The target was a CutA-like periplasmic cation tolerance protein from Fokinia, possibly a single domain of it.

Target sequence: MISIIYTTFQTTHDAKEIAMKILHEKLAFCVNLIPGAQSFYLSEGKMQNIEEVVLLIKTVEKCEDNLMKFISVHHPYDIPFIAKIASIPKDKCNDLYVNWLQTSEQHNFS

The starting binder was an antibody Fv: VH: QVQLVQSGAEVKKPGSSVKVSCKASGGWSPDDVITISWVRQAPGQGLEWMGGIFVNLGTANYAQKFQGRVTITADESTSTAYMELSSLRSEDTAVYYCARDQPRGFIDVWGQGTTVTVSS VL: DIQMTQSPSSVSTSVGDRVTITCRASQDSYNALAWYQQKPGKAPKLLIYDADKLQSGVPSRFSGSGSGTDFTLTISTLQPEDFATYYCQQYLRKRYTFGGGTKVDIK

The two are predicted to dock like this:
């Protein structure tokens, strides 16, 4: 199973820092940073609008719990949203990527 | 084996600044993630985290108490981090440690410490 | 910043005794808590990380427990070399804070 974890950051520097640390700790095999998200929400009854960087973190099921803890500990927000948004069977992914992932699991995951 | 080697002891007057260096022996690998923290300890007192720098991106963050007085930088070409504390007071007399944080955030390698004495 | 309240501030004890030191965080810190030992004139030494994981080379008489806001360091059978000052440190959100320390002295 391939898992995709979603979270967001206010700055590209914070997003890059945690992405680099996630990969160094072998908690994921890929992190996509998508800048330019417009986030709208209500806080104390008032409309808020901020710009965020979206992270999509691709990992394997066995690393999910450790990855979620790592993000929770290092996330700069008081109340971040951190969620698994997809669970993808490997047979629902293209062969070349699955083959690369199998090699990565042997070398790049703890 | 990484070792952190700090610059020597300093005696400073109130109102001046001090800049302490912290060199990683053997250098920093470009494939590594490097976070350097600065922690001080006044005589007979506890440990106090001042701030740190994520060397790979050059981004520093500071404890609230030191915001505005401390500047933490790094030079990747020399594998050296620096901490500069301005507007020194006698209360700033302490041993200043640099330390390497694990990516998880705890500190596993400490420098030898640099004694800074602030006296009139 | 998260405040760490460490207790006791000192303890007088004997070789062979069980020593318990506590830290309380002002906010939920998950398991992001380390314990350090410091002897006079020396840099601190890591004992426990992630609340309950023993650092390599540290004797098994040291153990850590807790999560969230309440954390404990235990020395099961105190040895002569364990007379030192002990500090907890939380490492949540890249903004670290230390407890005030606990001095463990010979009775």
């Amino acid at each position: 199973m391939i898992s995709i974890i979603y979270t967001t950051f206010q700055t590209t520097h914070d997003a890059k820092e945690i992405a680099m640390k996630i990969l160094h700790e072998k908690l994921a095999f890929c992190v996509n940073l998508i800048p330019g998200a417009q986030s709208f929400y209500l806080s104390e009854g008032k409309m808020q609008n901020i710009e965020e960087v979206v992270l999509l973190i691709k990992t394997v099921e066995k690393c999910e719990d450790n990855l979620m803890k790592f993000i929770s500990v290092h996330h700069p927000y008081d109340i971040p949203f951190i969620a698994k948004i997809a669970s993808i069977p490997k047979d629902k992914c293209n062969d070349l990527y699955v083959n690369w992932l199998q090699t990565s699991e042997q070398h790049n995951f703890s | 084996q990484v070792q952190l080697v700090q610059s020597g002891a300093e005696v400073k007057k109130p109102g001046s600044s001090v800049k302490v260096s912290c060199k990683a022996s053997g250098g920093w690998s470009p494939d590594d993630v490097i976070t350097i923290s600065w922690v001080r300890q006044a005589p007979g007192q506890g440990l106090e985290w001042m701030g740190g720098i994520f060397v790979n991106l050059g981004t520093a963050n500071y404890a609230q108490k030191f915001q505005g007085r401390v500047t933490i930088t790094a030079d990747e070409s020399t594998s050296t981090a620096y901490m500069e504390l301005s507007s020194l007071r006698s209360e700033d007399t302490a041993v200043y440690y640099c330390a390497r944080d694990q990516p998880r955030g705890f500190i596993d390698v400490w420098g030898q410490g640099t004694t800074v004495t602030v006296s009139s | 910043d998260i405040q760490m309240t460490q207790s006791p501030s000192s303890v007088s004890t004997s070789v062979g005794d069980r020593v318990t030191i506590t830290c309380r965080a002002s906010q939920d810190s998950y398991n992001a808590l380390a314990w350090y030992q410091q002897k006079p004139g020396k840099a601190p030494k890591l004992l426990i990380y992630d609340a309950d994981k023993l650092q390599s080379g540290v004797p098994s008489r040291f153990s850590g427990s807790g999560s969230g806001t309440d954390f404990t360091l235990t020395i099961s059978t105190l040895q002569p070399e364990d007379f030192a000052t002990y500090y907890c440190q939380q490492y949540l959100r890249k903004r670290y804070t230390f407890g005030g320390g606990t001095k463990v002295d010979i009775k």

The site comprised two helical stretches, His13 to Glu25 and Lys69 to His74, with loop residues Leu27 and His75 to Asp78. Binder residues are marked VH or VL and numbered sequentially along each chain; unmarked residues are the target's. All structures and binding outcomes here were computed, not measured.

## Mutant 1

VH p.Val33Ile, VH p.Asn56Leu and VL p.Lys94Ala replaced, respectively, contacts with Met20 and His24, packing on Met20, and salt bridges to Asp14 and Glu17. Predicted affinity sank below that of the starting design. VH Ile33 kept only His24, VH Leu56 grazed Met20, and VL Ala94 made no lasting contact. Losing the charge pairs may have mattered.

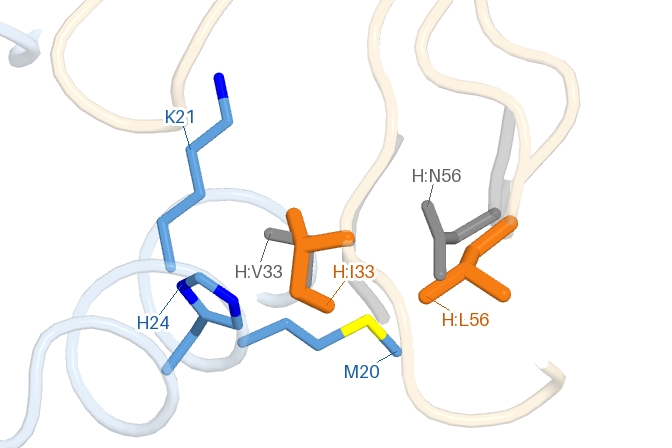
VH p.Val33Ile and p.Asn56Leu near Met20, Lys21 and His24, with old side chains gray, new ones orange and target residues blue. Here and below, any dashes link polar atoms that lie close in one sampled model; the text follows the consensus of the predictions, so the two can differ.

## Mutant 2

VH p.Val33Ala accompanied VL p.Arg93Ser. The arginine had hydrogen-bonded to the Val73 and Tyr77 backbones, touched Pro76 and paired with Asp78. The model suggested greatly hindered recognition. No reliable pose emerged, perhaps because shortening both side chains weakened both ends of the interface.

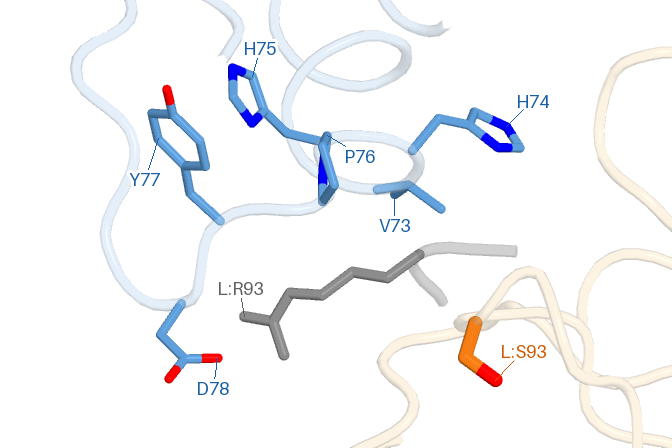
VL p.Arg93Ser beside Val73 to Asp78.

## Mutant 3

VH p.Val33Lys and VL p.Lys94Tyr came with VH p.Thr59Asn, where threonine had rested against His13. The predicted effect was much weaker binding. The complex could not be placed with confidence, though removing a lysine from the acidic patch and adding one near Lys21 both seemed electrostatically unfavorable.

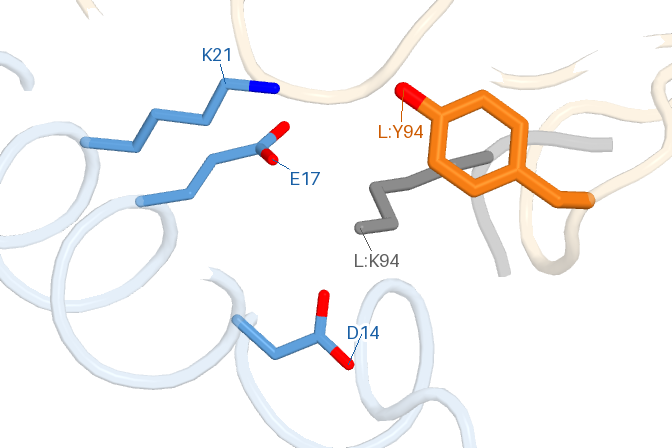
VL p.Lys94Tyr, laid onto the earlier design's pose, near Asp14, Glu17 and Lys21.

## Mutant 4

VH p.Val33Pro and VL p.Arg93Lys were combined with VL p.Asn31Asp, at an asparagine that only brushed Val73. The modelled interface was plausibly more stable, and this became the best design so far. VH Pro33 lay against Lys21 and His24, and VL Asp31 formed a salt bridge with Lys69. VL Lys93 kept both backbone bonds but lost the Asp78 pairing. The new bridge may have compensated, though no substitution was tested alone.

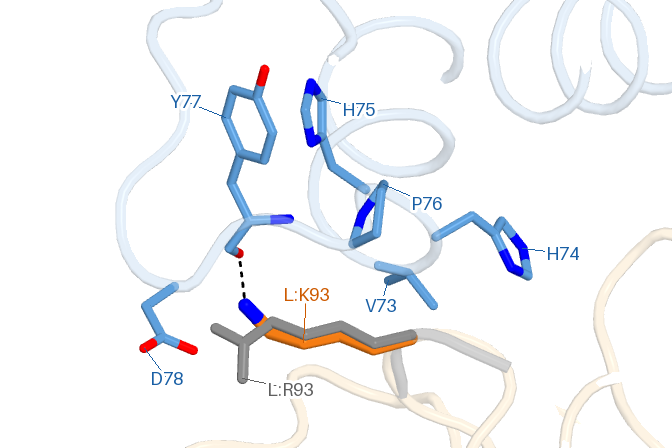
VL p.Arg93Lys beside Val73 to Asp78.

## Mutant 5

VH p.Asp32Leu, VH p.Phe54Val and VL p.Tyr30His altered a glancing contact with His24, a ring spanning Glu17, Met20 and Lys21, and another ring covering Ser72 and Val73. They were predicted to make binding far weaker. The model found no dependable pose, possibly because both aromatic contacts had shrunk.

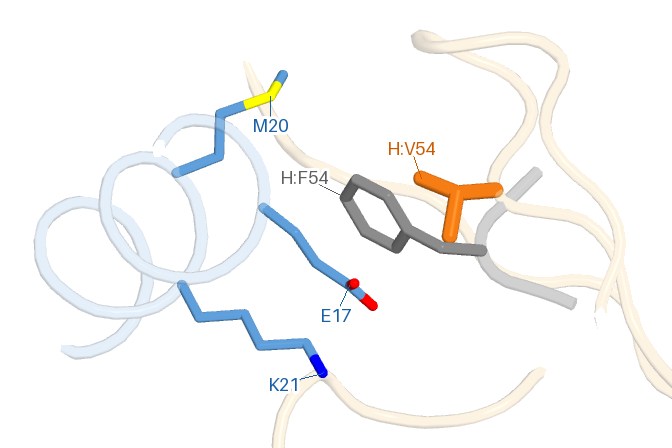
VH p.Phe54Val facing Glu17, Met20 and Lys21.

## Mutant 6

VH p.Asn56Pro and VL p.Leu92Tyr changed residues lying against Met20 and Val73, respectively. Computed affinity stayed about level with the best design so far, and neither was retained. Both new residues kept the old partners, which would fit the even result.

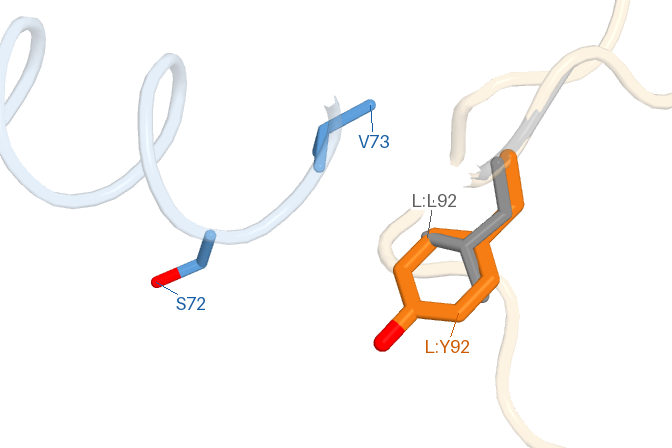
VL p.Leu92Tyr near Ser72 and Val73.

## Mutant 7

VH p.Ser29Asn, VH p.Thr35Asp and VL p.Tyr91Leu replaced a serine without steady contacts, a threonine skimming Glu17 and Lys21, and a tyrosine skimming Val73 and His74. The model suggested enhanced recognition, so all were carried forward. VH Asp35 paired with Lys21, VL Leu91 settled onto Val73, and VH Asn29 remained unengaged. Together these gains apparently outweighed placing the aspartate near the like charge of Glu17.

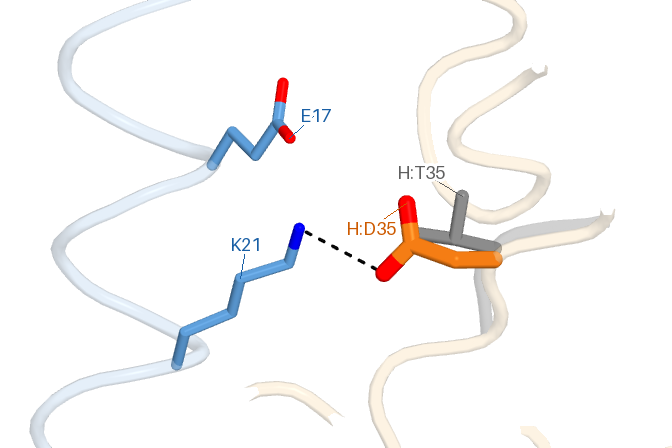
VH p.Thr35Asp near Glu17 and Lys21.

## Mutant 8

VH p.Pro33Tyr and VH p.Phe54Trp enlarged two residues that shared Lys21, the proline also touching His24 and the phenylalanine Glu17 and Met20. The expected effect was much weaker binding. VH Tyr33 hydrogen-bonded to Lys21, but VH Trp54 lost that residue and the VH Asp35 salt bridge disappeared. The larger rings may have crowded Lys21.

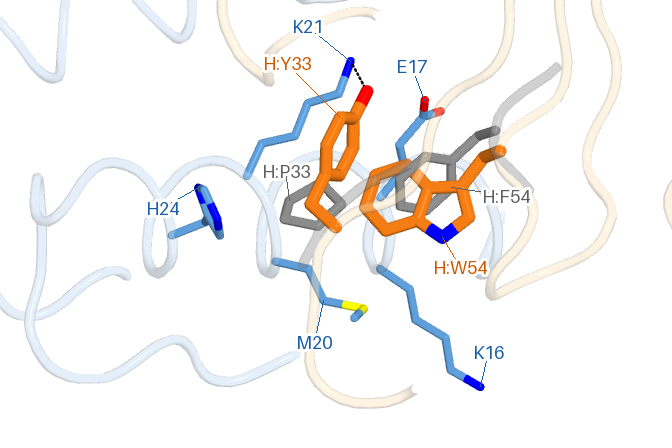
VH p.Phe54Trp and p.Pro33Tyr near Glu17, Met20, Lys21 and His24.

## Mutant 9

VH p.Asn56Pro and VL p.Leu92Tyr returned, over Met20 and Val73, with VH p.Asp31Gly at a position lacking stable contacts. The modelled interface was plausibly less stable. VH Pro56 held Met20, but VH Gly31 only brushed it, VL Tyr92 scarcely reached Val73, and VL Asp31 lost its bridge to Lys69. Glycine may have loosened the loop, although the background also differed from mutant 6.

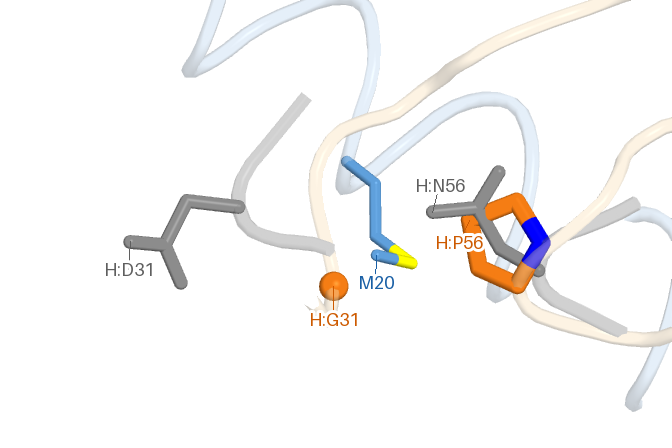
VH p.Asn56Pro and p.Asp31Gly near Met20.

## Mutant 10

VH p.Pro103Leu replaced a proline touching Lys21, Glu25 and Phe70, with a backbone bond to His74, while VL p.Leu91Glu replaced a Val73 contact. The pair was predicted to make binding far weaker. VH Leu103 exchanged Phe70 for His24, and VL Glu91 left Val73 to hydrogen-bond with His74. A charge in place of nonpolar packing, or a less rigid loop, could explain the loss.

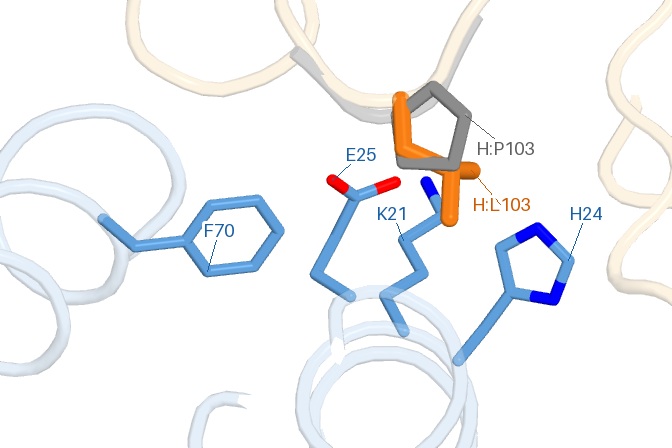
VH p.Pro103Leu among Lys21, His24, Glu25 and Phe70.

## Mutant 11

VH p.Asn56Pro, over Met20, was paired with VH p.Ile107Met, which had no persistent target contact. Predicted affinity rose above the best design so far, and both were kept. VH Pro56 stayed on Met20 and VH Met107 remained out of contact, while VH Pro33 gained Met20, VH Pro103 traded Phe70 for His24, and VL Leu91 gained His74. The benefit may have been indirect; given mutants 6 and 9, the proline alone could not be credited.

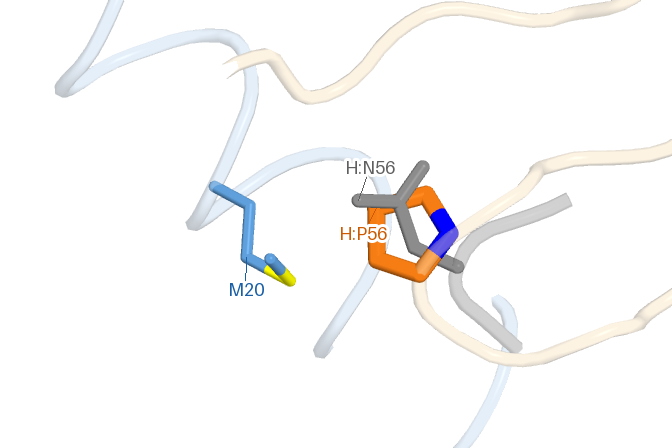
VH p.Asn56Pro beside Met20.

## Mutant 12

VL p.Ser29Ile changed a faint Val73 contact, and VL p.Leu91Tyr and VL p.Lys93Arg restored starting residues. The leucine had covered Val73 and His74; the lysine had bonded to the Val73 and Asp78 backbones. The model suggested severely hindered recognition. VL Arg93 bonded to the Ser72, Val73 and His75 backbones, but VL Ile29 lost contact, VL Tyr91 merely grazed His74, and VH Pro103 lost its His74 bond. Poorer seating against this helix was a possible cause.

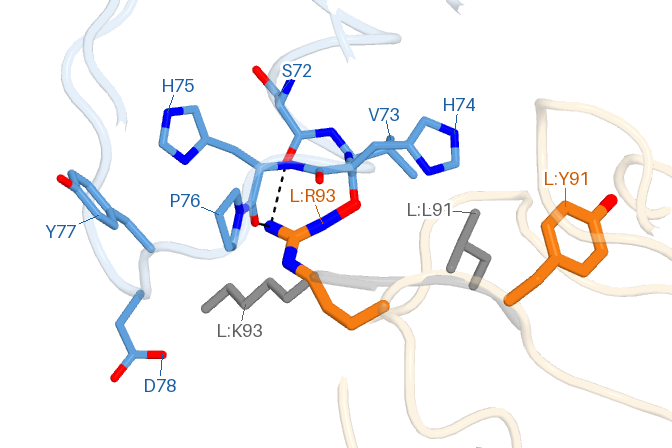
VL p.Lys93Arg and p.Leu91Tyr along Ser72 to Asp78.

## Mutant 13

VL p.Lys93Arg was joined by VH p.Pro56Glu, over Met20, and VH p.Arg104Pro, which replaced the salt-bridge partner of Glu25. The computed effect was much weaker binding. VL Arg93 paired with Asp78 and VH Glu56 still touched Met20, but VH Pro104 could only lean on Glu25. That lost charge pair may have contributed.

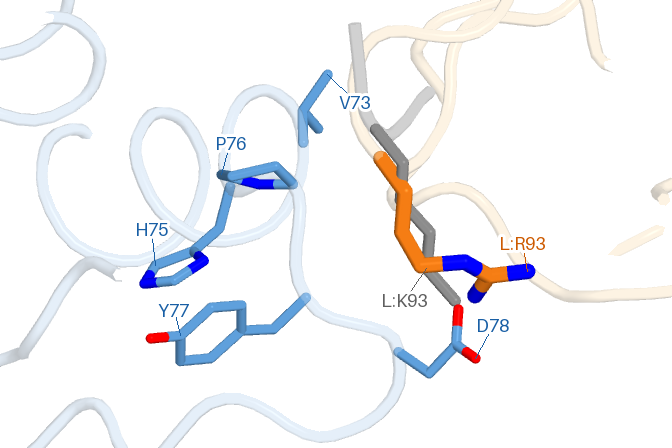
VL p.Lys93Arg near Val73, Tyr77 and Asp78.

## Mutant 14

VL p.Lys93Arg came with VL p.Tyr30Pro, whose tyrosine had spanned Lys69, Ser72 and Val73. The modelled interface was plausibly far less stable. VL Pro30 lost Ser72, and VL Arg93 again paired with Asp78. That bridge apparently could not offset the missing ring, though the arginine itself may have shared the blame.

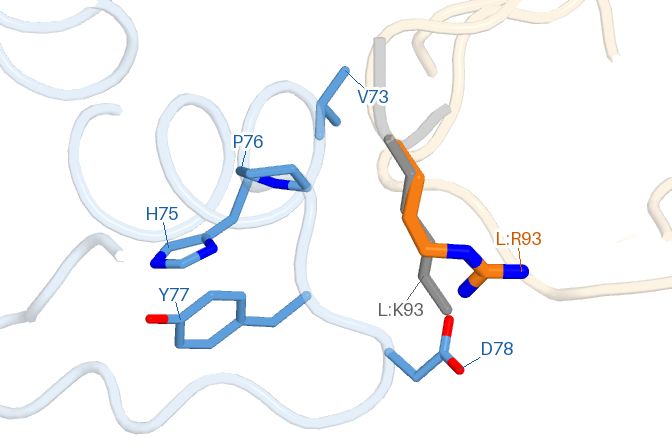
VL p.Lys93Arg beside Val73, Pro76 and Asp78.

## Mutant 15

VH p.Asp31Tyr, VH p.Pro33Leu and VH p.Pro103Ala changed a light touch on His24 and both prolines contacting Lys21 and His24. They were predicted to make binding weaker. VH Tyr31 made a backbone bond to His24 and VH Leu33 preserved the old contacts, but VH Ala103 retained only Lys21. Its loss of His24, Glu25 and His74 was the most evident cost.

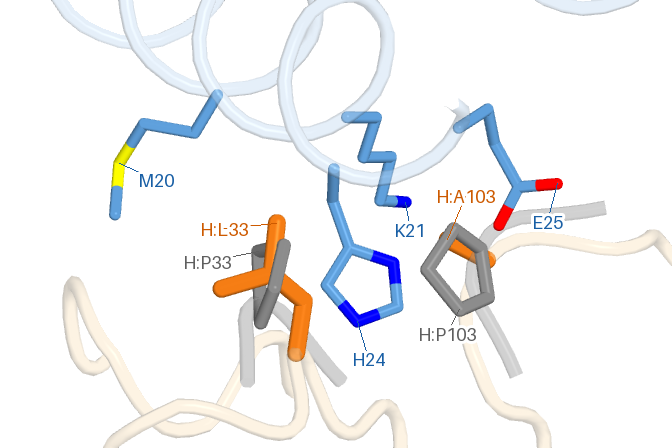
VH p.Pro103Ala and p.Pro33Leu near Met20, Lys21, His24 and Glu25.

## Mutant 16

VH p.Arg104Ser, VL p.Tyr30Trp and VL p.Leu92His replaced the Glu25 salt bridge, the ring over Lys69, Ser72 and Val73, and slight contacts with the latter two. Predicted affinity sank far below the best design so far. VH Ser104 hardly reached Glu25, VL Trp30 lost Val73, and VL His92 only brushed it. Lost charge pairing and packing may both have contributed.

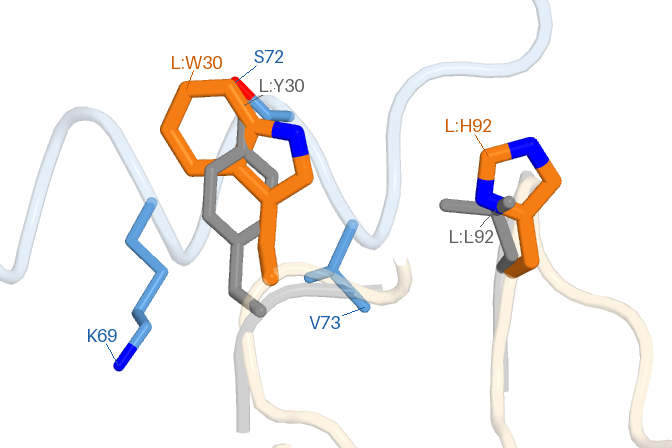
VL p.Tyr30Trp and p.Leu92His near Lys69, Ser72 and Val73.

## The overall best design

Mutant 11 was the best overall, with a confidently modelled interface and far stronger predicted binding than the start. It carried VH p.Ser29Asn, p.Val33Pro, p.Thr35Asp, p.Asn56Pro and p.Ile107Met, and VL p.Asn31Asp, p.Tyr91Leu and p.Arg93Lys.

Final sequence: VH: QVQLVQSGAEVKKPGSSVKVSCKASGGWNPDDPIDISWVRQAPGQGLEWMGGIFVPLGTANYAQKFQGRVTITADESTSTAYMELSSLRSEDTAVYYCARDQPRGFMDVWGQGTTVTVSS VL: DIQMTQSPSSVSTSVGDRVTITCRASQDSYDALAWYQQKPGKAPKLLIYDADKLQSGVPSRFSGSGSGTDFTLTISTLQPEDFATYYCQQLLKKRYTFGGGTKVDIK

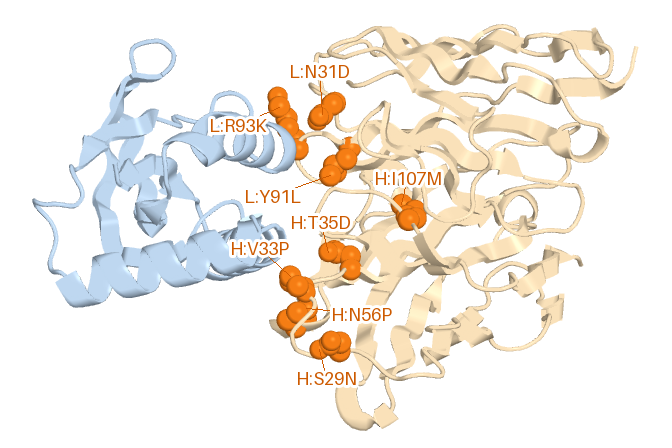
The whole final complex, with the target pale blue, the binder pale orange and side chains differing from the start as orange spheres.

Although substitutions always came in groups, the predictions favored a consistent pattern. The surface around Met20, Lys21 and His24 suited compact prolines at VH 33 and 103 and phenylalanine at VH 54, with proline acceptable at VH 56. Val73 suited tyrosine at VL 30, leucine at VL 91 and a backbone bond from VL 93, where lysine appeared preferable to arginine.

Around this packing, the predictions favored complementary charges: VH Asp35 for Lys21, VL Asp31 for Lys69, VH Arg104 for Glu25, and VL Lys94 for Asp14 and Glu17. They argued against removing those charges, crowding Lys21 with larger rings, resizing the aromatics at VH 54 and VL 30, replacing VH Pro103, or putting an acid at VL 91.